An antibody against the FKBP-type domain of trigger factor

The target is the FKBP-type prolyl isomerase domain of trigger factor from Prochlorococcus marinus. Its site consists mostly of loops and strands, where hydrophobic side chains and prolines lie among many acidic residues.

Target sequence: GDVAVVSFEGKFTDNNSPIEGGNSDSMDIELEKGQMIPGFVEGIIGMNINDEKTVECTFPKDYPQEDARNRKAKFDIKVKDLKTRELP

Starting antibody Fv: VH: QVQLVQSGAEVKKPGASVKVSCKASGYTFIRHGIHWVRQAPGQGLEWMGRIYPRKGTTKYAPRLQDRVTMTRDTSTSTVYMELSSLRSEDTAVYYCARSDLFSMDYWGQGTTVTVSS VL: DVVMTQSPLSLPVTLGQPASISCKSSQSLQLSEGYNYLNWFQQRPGQSPRRLIYWATNRASGVPDRFSGSGSGTDFTLKISRVEAEDVGVYYCMQDRQSPYTFGQGTRLEIK

In silico complex, binder last:
């Protein structure tokens, strides 16, 4: 399946505070099989290289970080590259 | 390039304390939690706890909570793990590891702590 | 505490052949939204652990496609489709559904 290489910055929508671990300069995201914070992968489907988009997500209610559970978030995402990964 | 560089090896006697440092670079220090994980010789991995550097909040494994303290210095981008009342079974390699949204994405090189009489 | 049990603990494999490692948890790692908080790490001889898989099935950046994770609930599997010499090491599953986070006892992969 296709892989997007993204950068992103995340904040909680209720108080605009940064999300712990919620930023990356570069992360490979498998678009067909990826399990990300709900809404994240769905929000970036169809983006092209260098596209930027703000994607709304909701953290799972049992997410390990207690402060993030069930909270709404905005991720500012930039697609840096699109790749095809070899499958086993 | 995310890097976590740990302090050097330590040799300690039973009953002493050890403080291991982990200096972070290549990312915004206060945006990511840091875990500590240890590995006794020939053994598997044991999670000791984590610290979130922005507020310094911690969570410790219950087995160690009476002896472990994790702190940070945001001005030097460094976290510290201190283990007190050392015993021979605390002999291990101690790792710091950065968390992302999911788990431990980058690990330090490890610090060997040897506790012997 | 959630107990993580790996099998086999020792896994000799011929180069180029597949390998499969099982990890079972004493409690479900799947939460109400269907996510599984299960990770796989590789530790090569003399090195720090390296993340391979997070949330049961996601390959971490830089991890070769020959590694794949599967499973849900209490039963998880790491597969290597074609073992290479550089895959020698110990593989650990880890749960981060609840504190304290716990690892399996490790599976040593060796070339026979």
């Amino acid at each position: 399946g296709d892989v997007a290489v993204v950068s992103f910055e995340g904040k909680f929508t209720d108080n605009n505070s940064p999300i712990e671990g919620g930023n990356s300069d570069s992360m490979d995201i498998e678009l067909e099989k990826g399990q990300m914070i709900p809404g994240f992968v769905e929000g970036i489907i169809g983006m092209n290289i260098n596209d930027e988009k703000t994607v709304e997500c909701t953290f799972p209610k049992d997410y390990p970080q207690e402060d993030a559970r069930n909270r709404k978030a905005k991720f500012d995402i930039k697609v840096k590259d699109l790749k095809t990964r070899e499958l086993p | 390039q995310v890097q976590l560089v740990q302090s050097g090896a330590e040799v300690k006697k039973p009953g002493a304390s050890v403080k291991v440092s982990c200096k972070a670079s290549g990312y915004t220090f206060i945006r990511h939690g840091i875990h500590w994980v240890r590995q006794a010789p020939g053994q598997g991995l044991e999670w000791m706890g984590r610290i979130y550097p922005r507020k310094g909040t911690t969570k410790y494994a219950p087995r160690l909570q009476d002896r472990v303290t994790m702190t940070r210095d945001t001005s030097t981008s460094t976290v510290y793990m201190e283990l007190s009342s050392l015993r021979s079974e605390d002999t291990a390699v101690y790792y710091c590891a950065r968390s992302d949204l999911f788990s431990m994405d980058y690990w330090g090189q490890g610090t060997t702590v040897t506790v012997s009489s | 505490d959630v107990v993580m049990t790996q099998s086999p603990l020792s896994l000799p494999v011929t180069l180029g052949q597949p390998a499969s490692i099982s990890c079972k948890s004493s409690q479900s790692l799947q939460l109400s939204e269907g996510y599984n908080y299960l990770n796989w790490f590789q530790q090569r001889p003399g090195q720090s652990p390296r993340r391979l898989i997070y949330w049961a099935t996601n390959r971490a950046s830089g991890v070769p496609d020959r590694f794949s994770g599967s499973g849900s609930g209490t039963d998880f599997t790491l597969k290597i489709s074609r073992v290479e010499a550089e895959d020698v090491g110990v593989y650990y599953c880890m749960q981060d559904r609840q504190s304290p986070y716990t690892f399996g006892q490790g599976t040593r992969l060796e070339i026979k």

All structures and binding effects here come from computer prediction, not laboratory experiments. Numbering runs sequentially along each chain. Antibody residues are marked heavy or light, and all others belong to the target. The baseline is the best design so far.

What do heavy glycine 33 to isoleucine and light asparagine 58 to aspartate do to the interaction? They are predicted to loosen it greatly, so the baseline stays. Heavy Gly33 in CDR-H1 grazes Glu20, while light Asn58 in CDR-L2 hydrogen-bonds to the Gln35 backbone. The variant cannot be placed reliably, so its contacts offer no explanation.

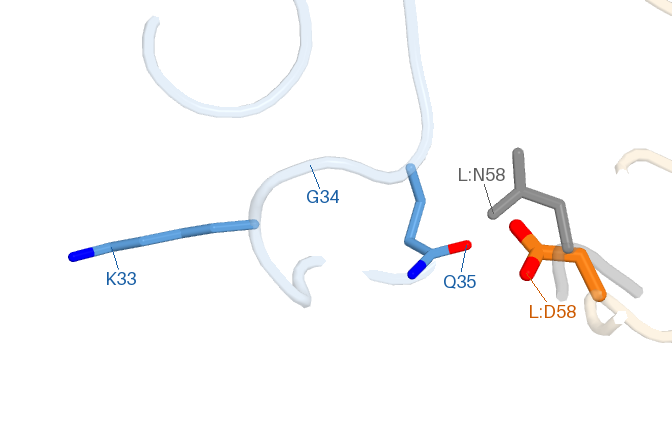
Light asparagine 58 to aspartate beside Lys33, Gly34 and Gln35, with the old side chain gray, the new orange and the target blue. The close-ups each come from a single predicted structure, whose polar contacts are dashed; some don't hold up in repeat predictions, and the text doesn't count them.

If we introduce heavy arginine 54 to lysine and light serine 61 to isoleucine, does binding go down? Yes, predicted binding drops sharply, and neither is kept. Heavy Arg54 in CDR-H2 rests on Pro18, and light Ser61 hydrogen-bonds to the Asp28 backbone. Isoleucine's side chain cannot make that bond, but the new structure is too uncertain to assign blame.

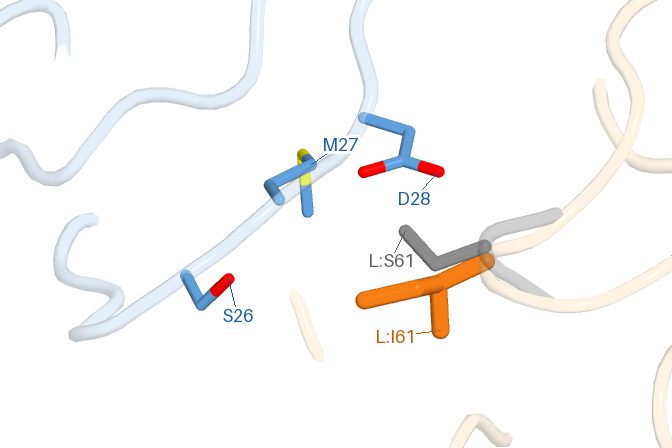
Light serine 61 to isoleucine beside Ser26, Met27 and Asp28.

How does heavy glycine 33 to serine compare with the baseline? It is predicted to do better and is carried forward. A glancing contact with Glu20 becomes a hydrogen bond, and heavy Arg50 gains a salt bridge to that glutamate, although packing on Gln65 and Phe8 is lost. A small, uncharged side chain seems to suit this spot.

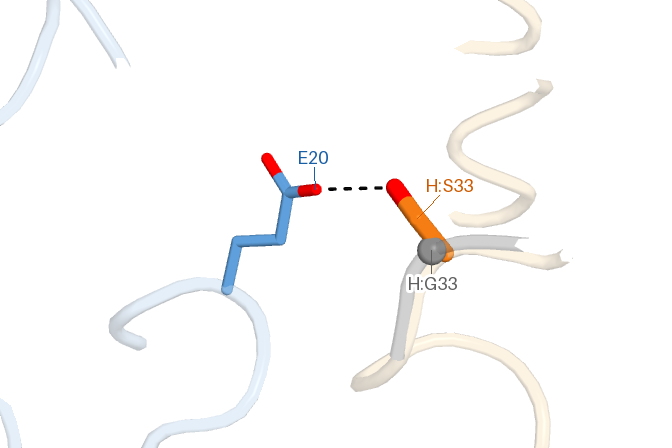
Heavy glycine 33 to serine beside Glu20.

What does light asparagine 58 to aspartate do alone? It loosens the modelled interaction and is dropped. New hydrogen bonds form with Gln35, but light position 58 leaves Gly34 and light Trp55 leaves Tyr63. Extra hydrogen bonds evidently do not guarantee improvement.

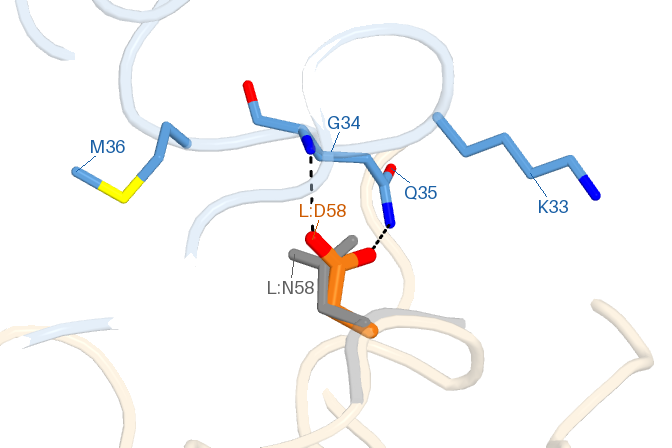
Light asparagine 58 to aspartate beside Gly34, Gln35 and Met36.

So if we change light tyrosine 37 to phenylalanine, does binding fall? No, it is predicted to hold steady, and the baseline stands. This CDR-L1 residue loses its hydrogen bond to Asp62, keeps Pro64 and adds packing on Tyr63. The hydroxyl appears dispensable.

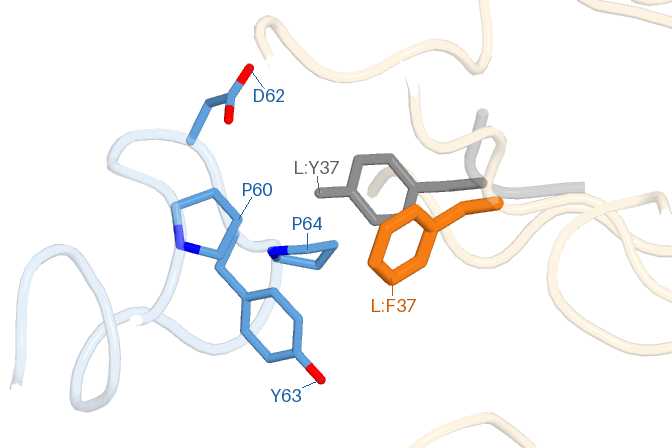
Light tyrosine 37 to phenylalanine beside Asp62, Tyr63 and Pro64.

How do heavy arginine 31 to leucine and light tyrosine 37 to leucine fare together? They are expected to outperform the baseline, and both are kept. Heavy Leu31 gives up a salt bridge to Glu9, a hydrogen bond to Gly10 and contact with Asn23, but retains Pro18 and its backbone bond to Gly21. Light Leu37 loses Asp62 and retains Pro64. Elsewhere, the light chain gains packing on Met27, Met36 and Pro60. Leucine plausibly suits the nonpolar proline rings, though neither substitution can be credited alone.

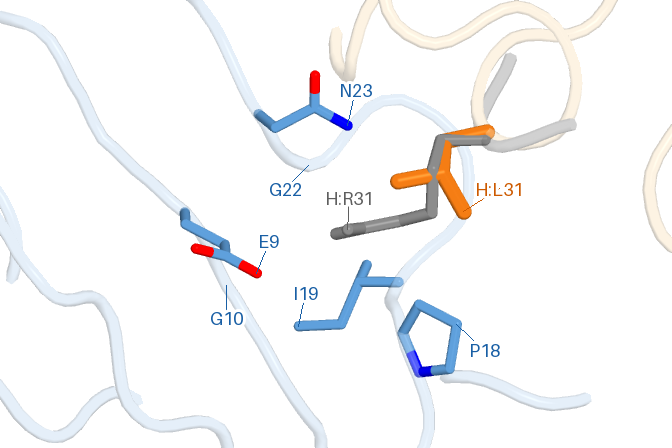
Heavy arginine 31 to leucine beside Glu9, Pro18 and Asn23.

What does light serine 32 to threonine do? Nothing notable in the prediction, so serine stays. Both hydrogen-bond to Asp62 through side chain and backbone, and threonine's added contact with Lys61 brings no evident benefit.

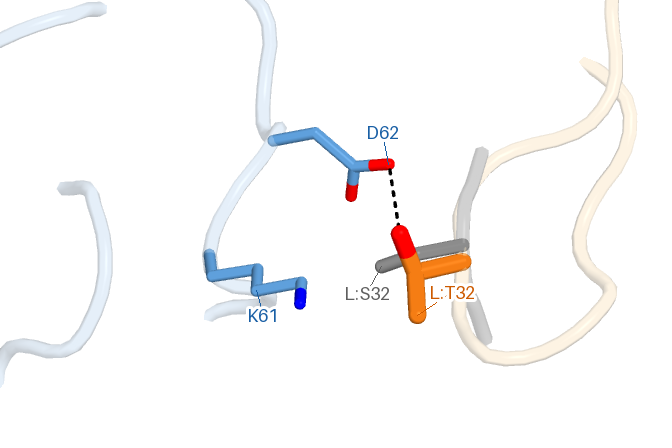
Light serine 32 to threonine beside Lys61 and Asp62.

Does binding go down with heavy serine 33 to aspartate and light glycine 34 to aspartate? Yes, it is predicted to fall steeply, and both are discarded. Light position 34 only brushes Gln35 either way. Heavy Asp33, however, replaces the hydrogen bond to Glu20 with a negative charge beside it, making repulsion the likely cause.

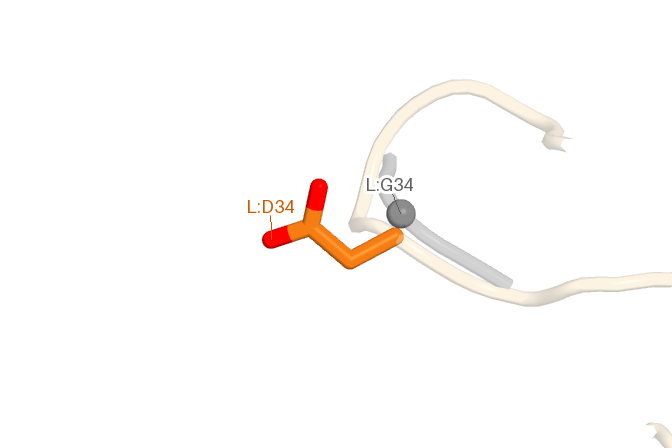
Light glycine 34 to aspartate, with no target residue near enough to draw.

How do heavy glycine 26 to serine and light glutamate 33 to alanine compare? They are predicted to match the baseline, which stays. Heavy position 26 remains at the fringe of Asp25, while light position 33 goes from skimming Pro38 and Pro60 to resting on Pro60. Heavy Arg50 regains its bridge to Glu20 without a net gain.

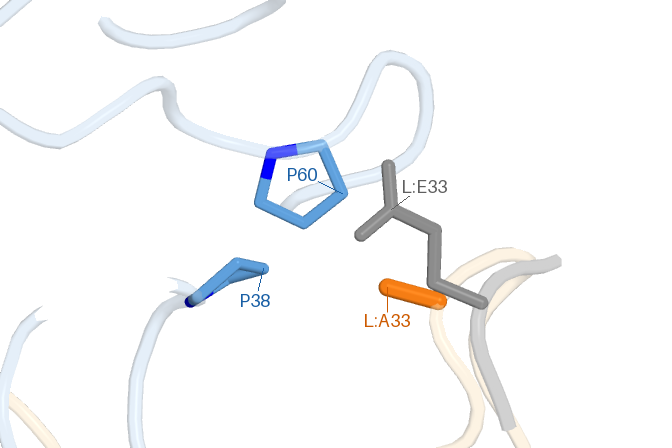
Light glutamate 33 to alanine beside Pro38 and Pro60.

What happens with heavy tyrosine 52 to histidine and light threonine 57 to tyrosine? The computed interaction loosens, so neither is kept. The histidine stays against Glu20 and adds a hydrogen bond, and the new tyrosine firms up a faint contact with Gln35. But heavy His32 loses its bond to the Asn23 backbone and heavy Lys55 its salt bridge to Asp67, which may outweigh those gains.

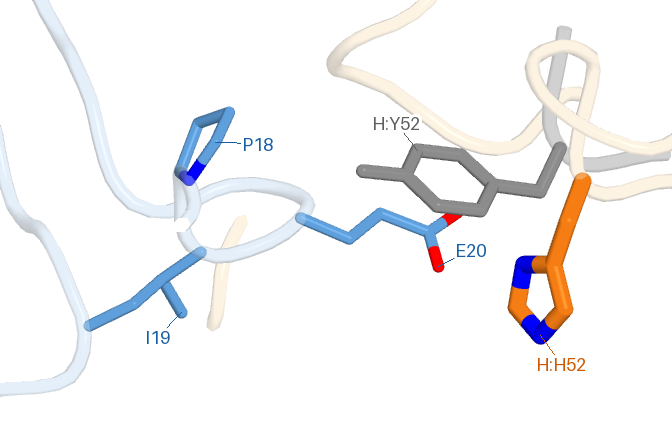
Heavy tyrosine 52 to histidine beside Pro18, Ile19 and Glu20.

If we introduce heavy histidine 32 to leucine and heavy arginine 50 to histidine, does binding drop? Yes, it is predicted to, and the baseline stands. Heavy His32 lies against Gly21 and hydrogen-bonds to Asn23, whereas leucine hardly reaches either. Heavy position 50 loses its marginal contact with Glu20. The missing Asn23 bonds are a plausible cause, though not an isolated one.

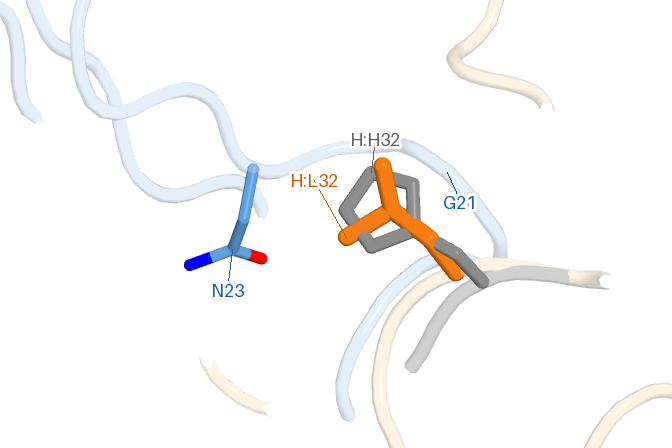
Heavy histidine 32 to leucine beside Gly21 and Asn23.

How do light asparagine 36 to proline and light arginine 59 to lysine measure up? They are expected to tie with the baseline and are not adopted. Light position 36 still only grazes Gln35. The lysine loses arginine's salt bridge to Glu30 and remains near the like-charged Arg85, but a bridge from light Asp65 to Arg85 may compensate.

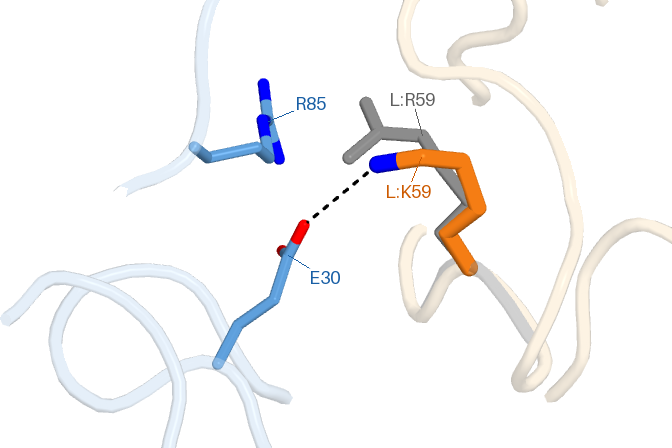
Light arginine 59 to lysine beside Glu30 and Arg85.

What does light asparagine 58 to aspartate do alongside light arginine 59 to glutamate? The modelled interaction holds, leaving the baseline unchanged. The aspartate again adds hydrogen bonding to Gln35. The glutamate forfeits Glu30 but turns repulsion from Arg85 into a salt bridge, perhaps offsetting the cost the aspartate shows alone on an earlier baseline.

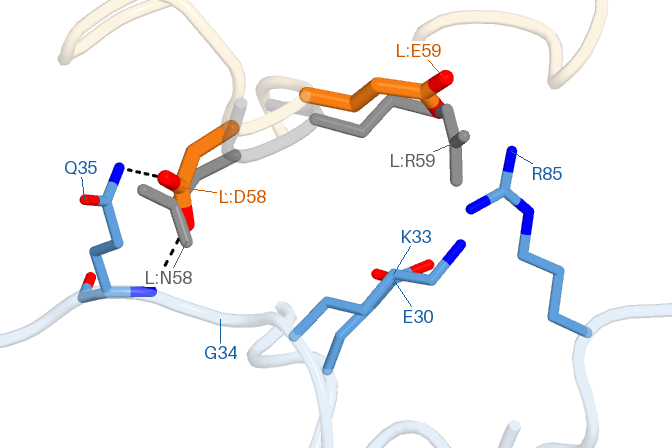
Light asparagine 58 to aspartate and light arginine 59 to glutamate beside Glu30, Gln35 and Arg85.

Does binding fall with heavy serine 33 to alanine and light tyrosine 35 to glutamine? No, predicted binding is steady, and the baseline remains. Alanine loses the hydrogen bond to Glu20, suggesting that small size may matter more than the hydroxyl. Glutamine keeps tyrosine's contact with Gln35 and bond to the Met36 backbone, but sheds its packing on Met36, Pro38 and Pro60.

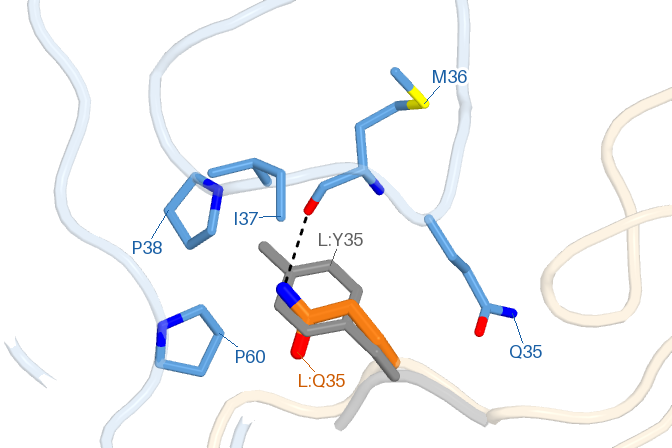
Light tyrosine 35 to glutamine beside Gln35, Met36, Pro38 and Pro60.

How do heavy leucine 31 to isoleucine and heavy arginine 50 to lysine compare with the baseline? They are expected to underperform it, and neither is kept. Isoleucine retains Pro18 and the backbone bond to Gly21 and adds contact with Asn23, while lysine loses arginine's faint touch on Glu20. Heavy His32 also loses a hydrogen bond to Asn23, and heavy Lys55 its bridge to Asp67. These losses may explain the decline, but either substitution could be responsible.

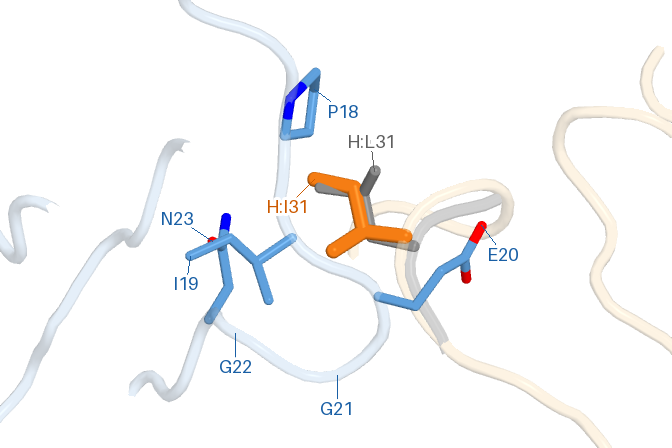
Heavy leucine 31 to isoleucine beside Pro18, Gly21 and Asn23.

What do light tyrosine 35 to methionine and light arginine 59 to histidine do to the interaction? They are predicted to tighten it, and both are kept. Methionine loses the Met36 contacts but still covers Gln35, Pro38 and Pro60. Histidine trades the Glu30 salt bridge for hydrogen bonds and settles against Arg85, which also engages light Val63 and light Asp65 in the framework. A mostly neutral histidine may relieve repulsion from Arg85, though the pair's effects cannot be separated.

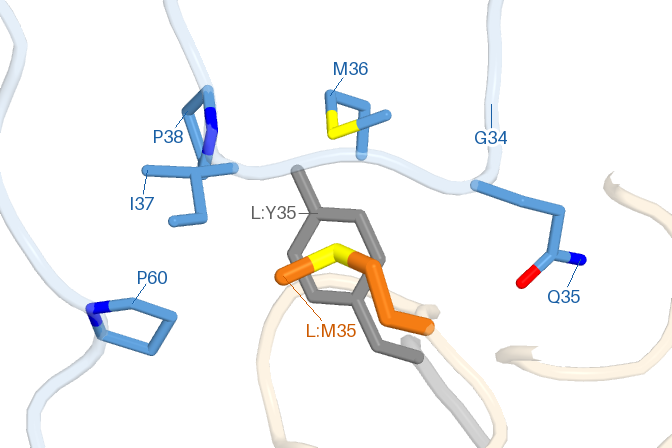
Light tyrosine 35 to methionine beside Gln35, Met36, Pro38 and Pro60.

The best design overall carries heavy Leu31 and Ser33 with light Met35, Leu37 and His59. It is predicted to bind far better than the start, with a confidently modelled interface.

Final antibody Fv: VH: QVQLVQSGAEVKKPGASVKVSCKASGYTFILHSIHWVRQAPGQGLEWMGRIYPRKGTTKYAPRLQDRVTMTRDTSTSTVYMELSSLRSEDTAVYYCARSDLFSMDYWGQGTTVTVSS VL: DVVMTQSPLSLPVTLGQPASISCKSSQSLQLSEGMNLLNWFQQRPGQSPRRLIYWATNHASGVPDRFSGSGSGTDFTLKISRVEAEDVGVYYCMQDRQSPYTFGQGTRLEIK

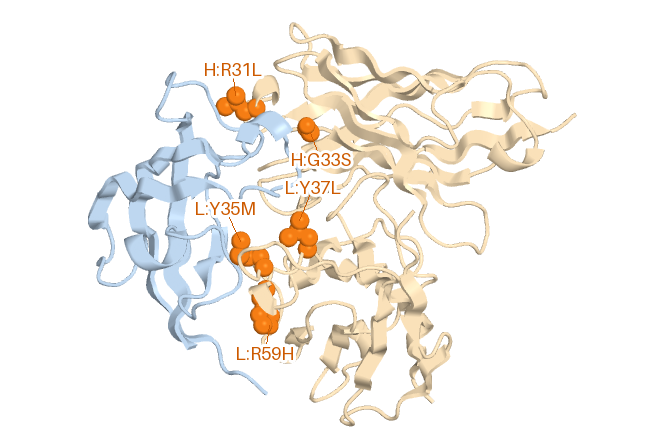
The final complex, with the target pale blue, the antibody pale orange and the side chains that differ from the start as orange spheres.

So what does this target want from a binder? The modelled interface rests on heavy Leu101 against Phe59 and Phe75, heavy Phe102 against Met27 and Met36, and light Trp55 against Met36, Ile37 and Tyr63, though no trial varies these three. Around them, the predictions favor nonpolar side chains facing the prolines, at heavy 31 and light 35 and 37. They also favor a small, uncharged side chain at heavy 33 and hydrogen-bonding partners at heavy 32 and light 32, 58 and 61, with histidine at light 59 between Glu30 and Arg85.

The predictions argue against aspartate alone at light 58. On the weaker evidence of paired substitutions, they also discourage bulk or negative charge at heavy 33, isoleucine at light 61, and replacing heavy His32, heavy Arg50 or heavy Tyr52.